# Nanobody substitutions against a Campylobacter winged helix-turn-helix DNA-binding protein

Target sequence: MIADTSINGYKASMEKHEAQRVIILRELEKHPEGMTRRMLSRATNIETSTISARVNELIKAQVLDEPFRDKCPITNIEVKWLQIRGSDV

Starting nanobody, numbered sequentially along the chain: QVQLVESGGGLVQAGGSLRLSCTASGYTLIIFRMAWYRQAPGKERELVAAIGLIGTTTYADSVKGRFTISRDNTKNTVSLQMDSLKPEDTAVYYCNARGIDDEELKIIDFWGQGTQVTVSS

All structures and binding effects here are computed estimates that would need experimental confirmation.

## Trial 1: K106->I

The predicted effect of K106->I is that binding gets much weaker. In CDR3, K106 only grazes target A61, yet the variant has no reliable docked structure. So slight a contact does not explain the loss, and the starting design remains the current lead.

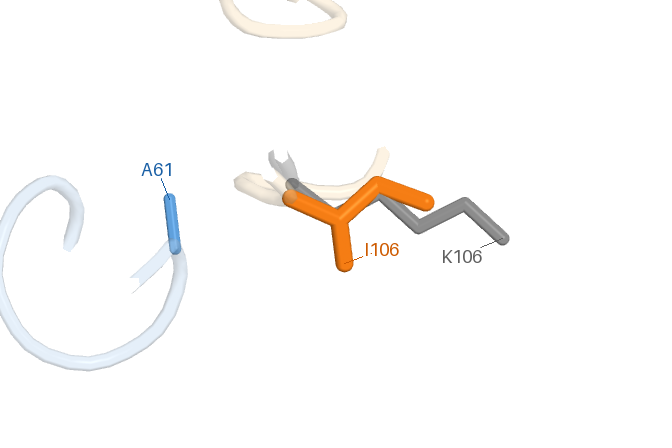
K106->I near target A61, with the variant overlaid on the earlier pose (old side chain gray, new one orange, target residues blue). These views use one predicted model apiece and draw its polar contacts as dashes; the text follows the consensus of the predictions, so the two can differ.

## Trial 2: D102->N

Carrying D102->N, the nanobody is expected to be a stronger binder. D102 in CDR3 forms a salt bridge with target R21 but also lies against the negatively charged E18. Neutral N102 hydrogen-bonds to both, so relieving the repulsion appears to be worth more than the salt bridge. This variant becomes the current lead.

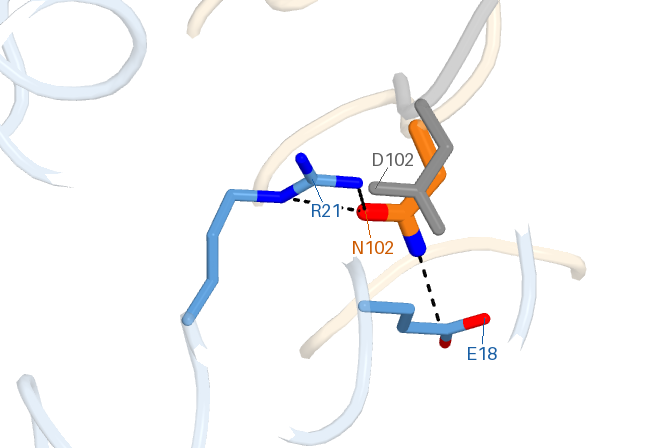
D102->N with target E18 and R21.

## Trial 3: G99->A/I100->V

With G99->A/I100->V, the binder is predicted to hold the target less firmly. Neither residue at CDR3 position 99 makes steady contact, while the shorter V100 nearly loses touch with target V63. Binder R33 also loses target V89, and binder T58 loses its hydrogen bond to the D88 backbone. The loop may have shifted, but the effects cannot be separated, and neither substitution is kept.

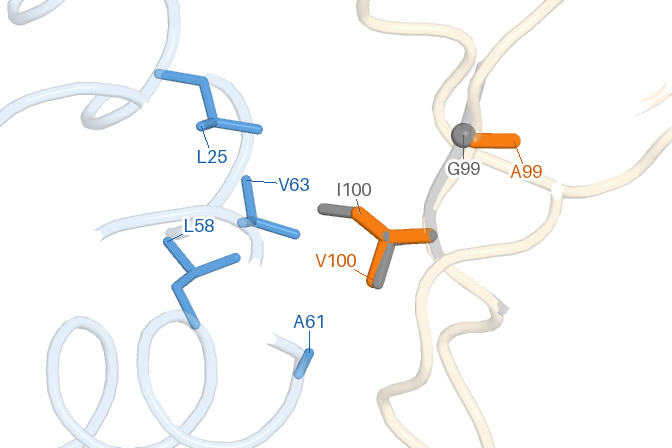
G99->A/I100->V with target L25, L58, A61 and V63.

## Trial 4: T58->V/N102->P

According to the structural model, T58->V/N102->P decreases binding. In CDR2, V58 still touches target D88 but lacks the hydroxyl that bonds to its backbone. P102 cannot donate hydrogen bonds and only brushes target E18 and R21. Either polar loss could matter, and the current lead stands.

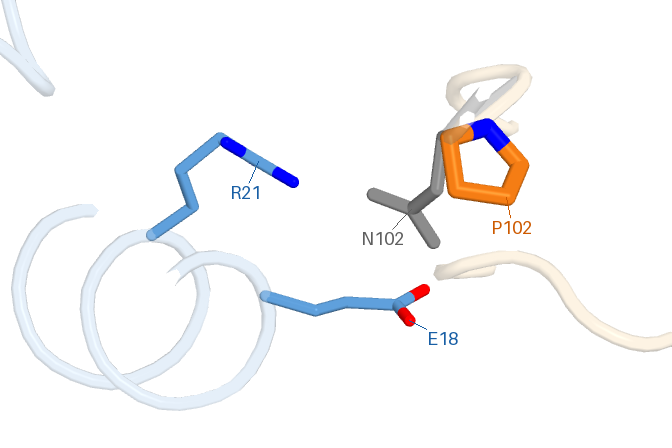
N102->P with target E18 and R21.

## Trial 5: G52->Y/L105->D

Introduced into the binder, G52->Y/L105->D sharply compromises predicted affinity. In the current lead, CDR2's G52 skims target E29 and V89, and CDR3's L105 rests against R21 and E57. The variant docks differently, with Y52 on target E18 and D105 forming a salt bridge to R26 and a backbone hydrogen bond to I7. Added bulk at 52 or an acid near E57 could disfavor the original pose. Both are discarded.

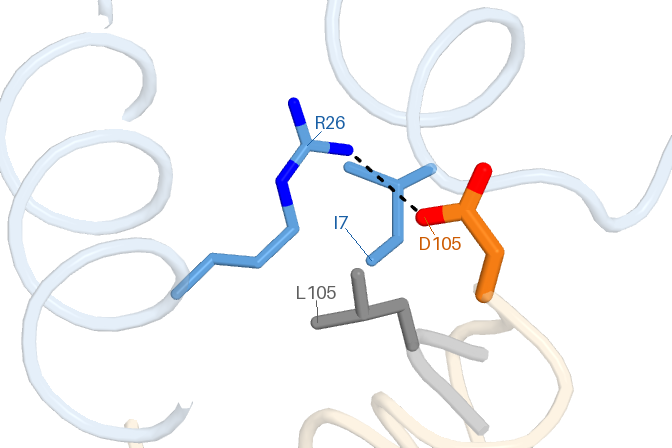
L105->D with target I7 and R26, with the old binder overlaid on the new pose.

## Trial 6: R33->Y/T56->I

R33->Y/T56->I is expected to make binding much weaker. R33 in CDR1 forms a salt bridge with target D88 and touches V89, while T56 in CDR2 hydrogen-bonds to E29 through both backbone and side chain. The replacements remove the charge and the hydroxyl, which may be why no dependable pose emerges. Neither is kept.

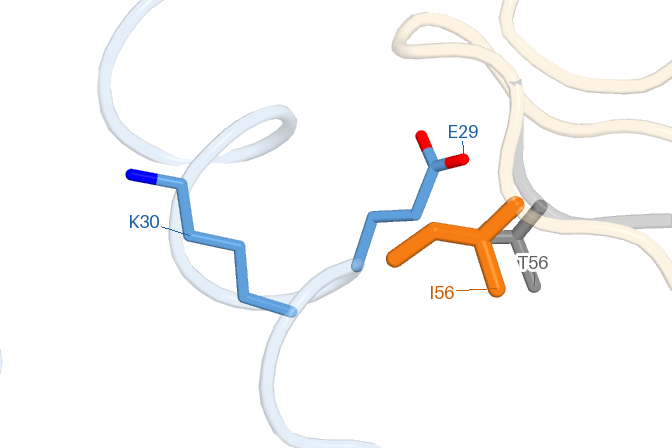
T56->I with target E29 and K30.

## Trial 7: F32->Y/T58->K/I107->R

Carrying F32->Y/T58->K/I107->R, the nanobody is predicted to be a stronger binder than the current lead. In CDR1, Y32 extends the contact with target V63 to L25 and I84, covering more hydrophobic surface. K58 gives up the hydrogen bond to target D88 but sets a positive charge against this acid. In CDR3, R107 keeps the backbone bond to target A61 and the V63 contact and adds Q62, although it approaches the like-charged R85.

Elsewhere, binder T56 gains target V89 and binder L53 loses L25. No single substitution can take the credit, and all three enter the current lead.

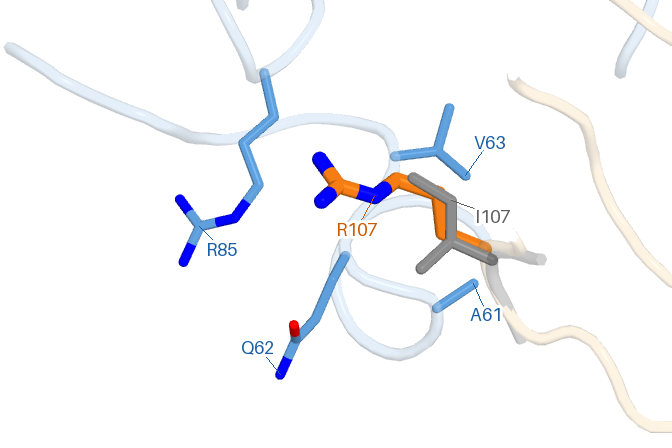
I107->R with target A61, Q62, V63 and R85.

## Trial 8: I54->V/I100->V

With I54->V/I100->V, the binder is expected to grip the target more firmly. V54 in CDR2 retains the contacts with target R26, E29 and K30, including the backbone bond to E29, and V100 stays against V63. These unchanged contacts do not explain the gain. Both substitutions are carried forward. V100 is evidently acceptable here, which casts suspicion on A99 in trial 3, although the backgrounds differ.

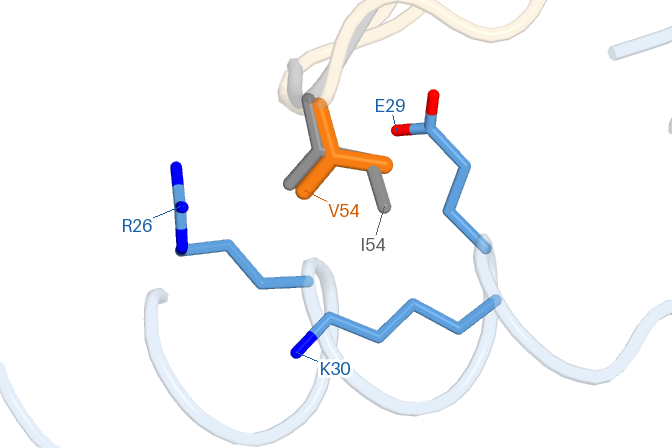
I54->V with target R26, E29 and K30.

## Trial 9: L105->I/K106->T

The model indicates that L105->I/K106->T decreases binding. I105 still meets target R21 and E57, and T106, like the lysine, scarcely reaches A61. Neighboring binder R107 loses target Q62, perhaps reflecting a small movement of CDR3. The current lead is unchanged.

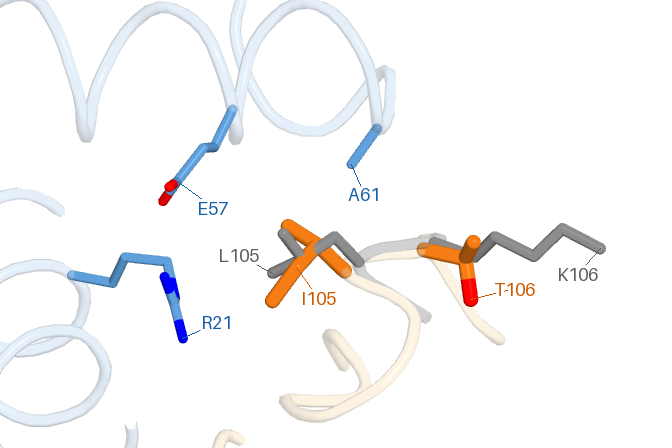
L105->I/K106->T with target R21, E57 and A61.

## Trial 10: T56->I

Introduced alone, T56->I compromises predicted affinity. I56 keeps the backbone bond to target E29 but loses the side-chain bond. It also trades target V89 for K30, which binder V54 no longer touches. The missing hydroxyl and the extra bulk are both plausible causes, and T56 stays.

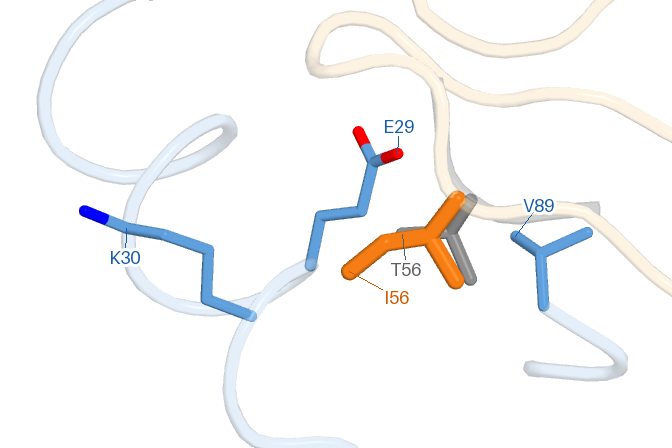
T56->I with target E29, K30 and V89.

## Trial 11: R107->A

The computed effect of R107->A is that binding stays about the same. A107 preserves the backbone bond to target A61, shedding both the contacts with Q62 and V63 and the repulsion from R85. Binder I30 gains target R21 and L25, and binder R98 bonds to the G86 backbone. These changes may offset one another, and the arginine side chain appears dispensable. The current lead retains R107.

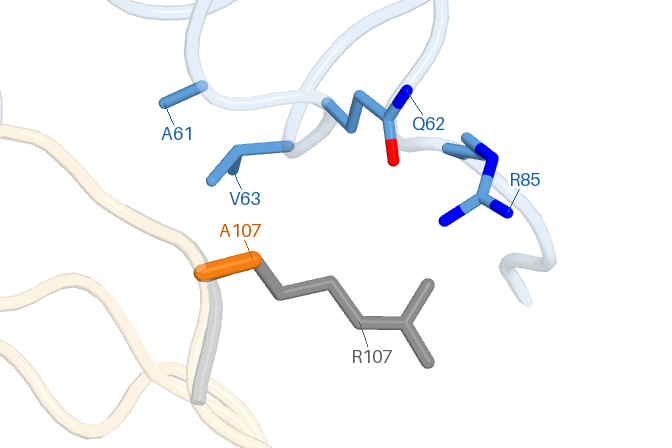
R107->A with target A61, Q62, V63 and R85.

## Trial 12: Y32->N/L105->R

Carrying Y32->N/L105->R, the nanobody is modelled as a far weaker binder, and it cannot be placed reliably on the target. Small, polar asparagine is a poor match for the ring that covers target L25, V63 and I84. Arginine at 105 could pair with target E57 but might also be repelled by R21. Either substitution may be responsible, and both are dropped.

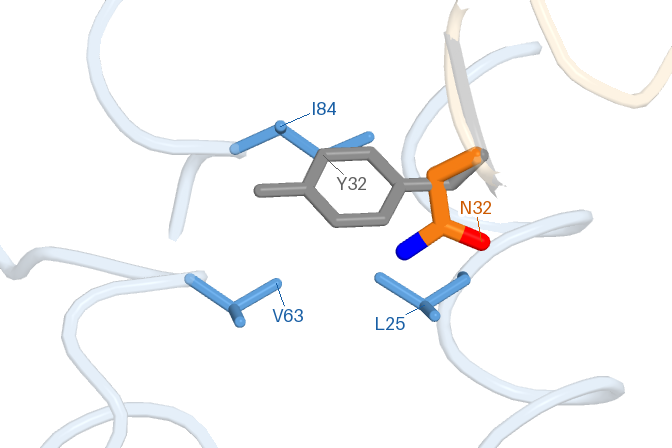
Y32->N with target L25, V63 and I84, with the variant overlaid on the earlier pose.

## Trial 13: L105->I

With L105->I, the binder is predicted to hold the target about as firmly as before. I105 keeps target E57 but loses R21, while binder R98 gains a bond to the G86 backbone. This tolerance suggests that the loss in trial 9 comes from K106->T or from the combination. L105 stays in the current lead.

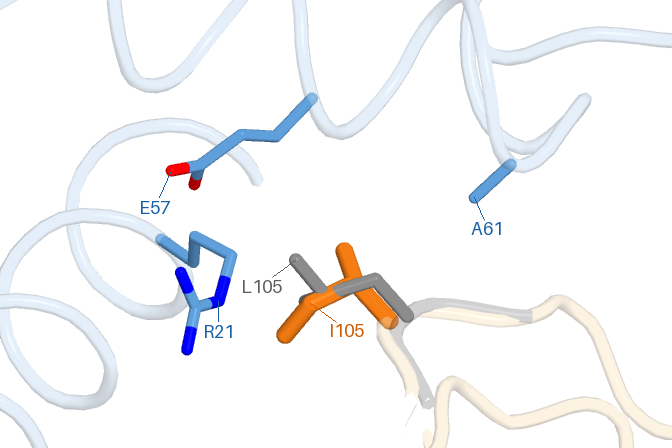
L105->I with target R21, E57 and A61.

## Trial 14: T56->S

According to the structural model, T56->S leaves binding essentially unaffected. S56 reproduces threonine's hydrogen bonds to target E29 and its contacts with E29 and V89. Set beside trial 10, this suggests that a small hydroxyl-bearing residue is what suits the site, with the methyl group optional. T56 is retained.

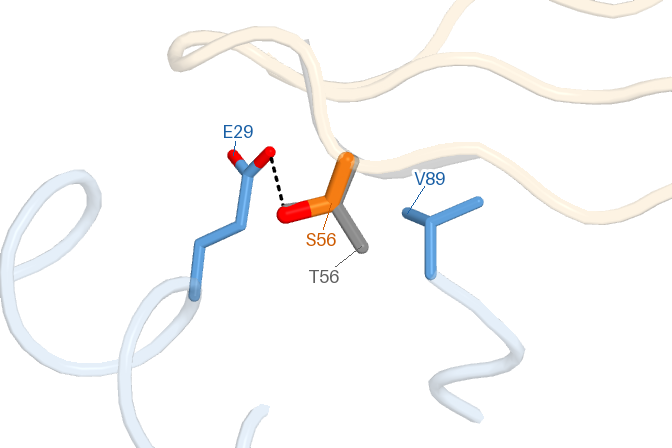
T56->S with target E29 and V89.

## Trial 15: L53->V/T56->N/K106->W

Introduced together, L53->V/T56->N/K106->W severely compromise predicted affinity and leave no credible pose. In CDR2, the shorter V53 may not reach target L25 and R26 as leucine does, and N56 may not reproduce the hydroxyl's bond to E29. W106 adds a large ring where lysine hardly meets target A61. The cause is unresolved, and none is kept.

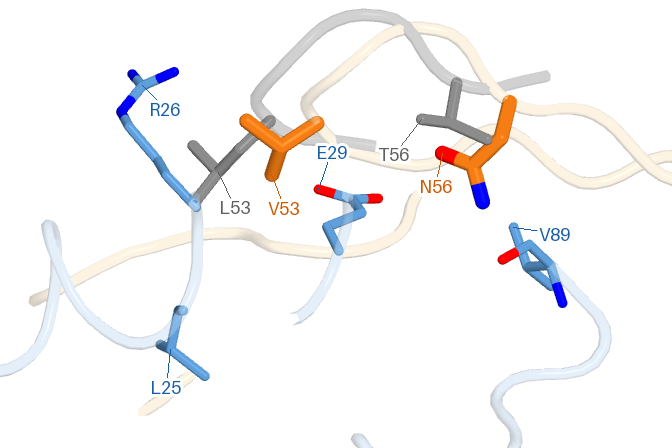
L53->V/T56->N with target L25, R26, E29 and V89.

## Trial 16: I30->V/G52->S/R107->N

I30->V/G52->S/R107->N is expected to weaken binding greatly, and the docking becomes uncertain. V30 shortens the CDR1 side chain lying against target E18 and V22, S52 adds a side chain near E29 and V89, and N107 replaces the arginine beside Q62 and V63. The tolerance of alanine at 107 hints at the other positions, without clearing asparagine. The current lead stands.

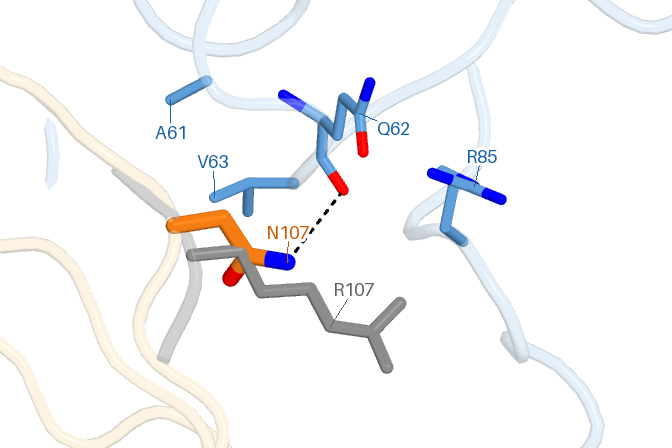
R107->N with target A61, Q62, V63 and R85.

## What this target wants from a binder

The best design comes from trial 8 and carries F32->Y/I54->V/T58->K/I100->V/D102->N/I107->R. Its interface is modelled with confidence, and it is predicted to bind far better than the starting nanobody.

Final sequence: QVQLVESGGGLVQAGGSLRLSCTASGYTLIIYRMAWYRQAPGKERELVAAIGLVGTTKYADSVKGRFTISRDNTKNTVSLQMDSLKPEDTAVYYCNARGVDNEELKRIDFWGQGTQVTVSS

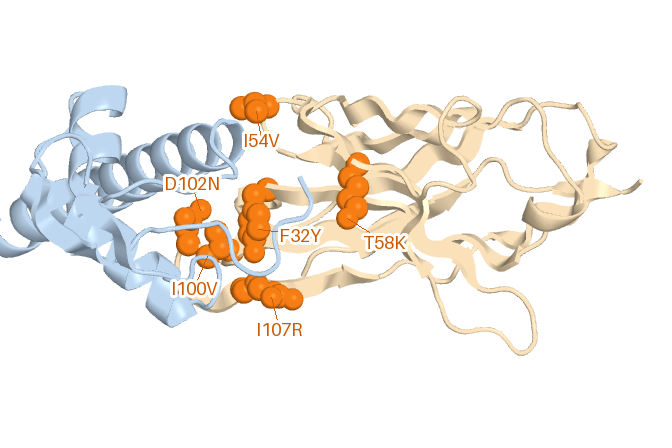
The final complex, with the target pale blue, the binder pale orange and side chains that differ from the start as orange spheres.

The predictions favor a neutral hydrogen-bonding residue at binder position 102, between target E18 and R21, and a small hydroxyl-bearing residue at 56, facing E29. Backbone bonds from binder 53, 54 and 56 to target E29, and from 107 to A61, also carry the interface, with some freedom in the side chain at 107.

The favored design covers target L25, V63 and I84 with aromatic Y32, adds aliphatic contacts from binder I30, L53, V54 and V100, and places positive R33 and K58 by target D88. These preferences rest on contacts and combined substitutions, so they are less certain. Leucine and isoleucine both serve at 105, beside target E57.

The predictions argue against aspartate at 102, isoleucine at 56 and isoleucine at 106, where every replacement of lysine appears in a poorer design despite its minimal contact. More tentatively, they favor keeping glycine at 52 and 99 and avoiding charge at 105.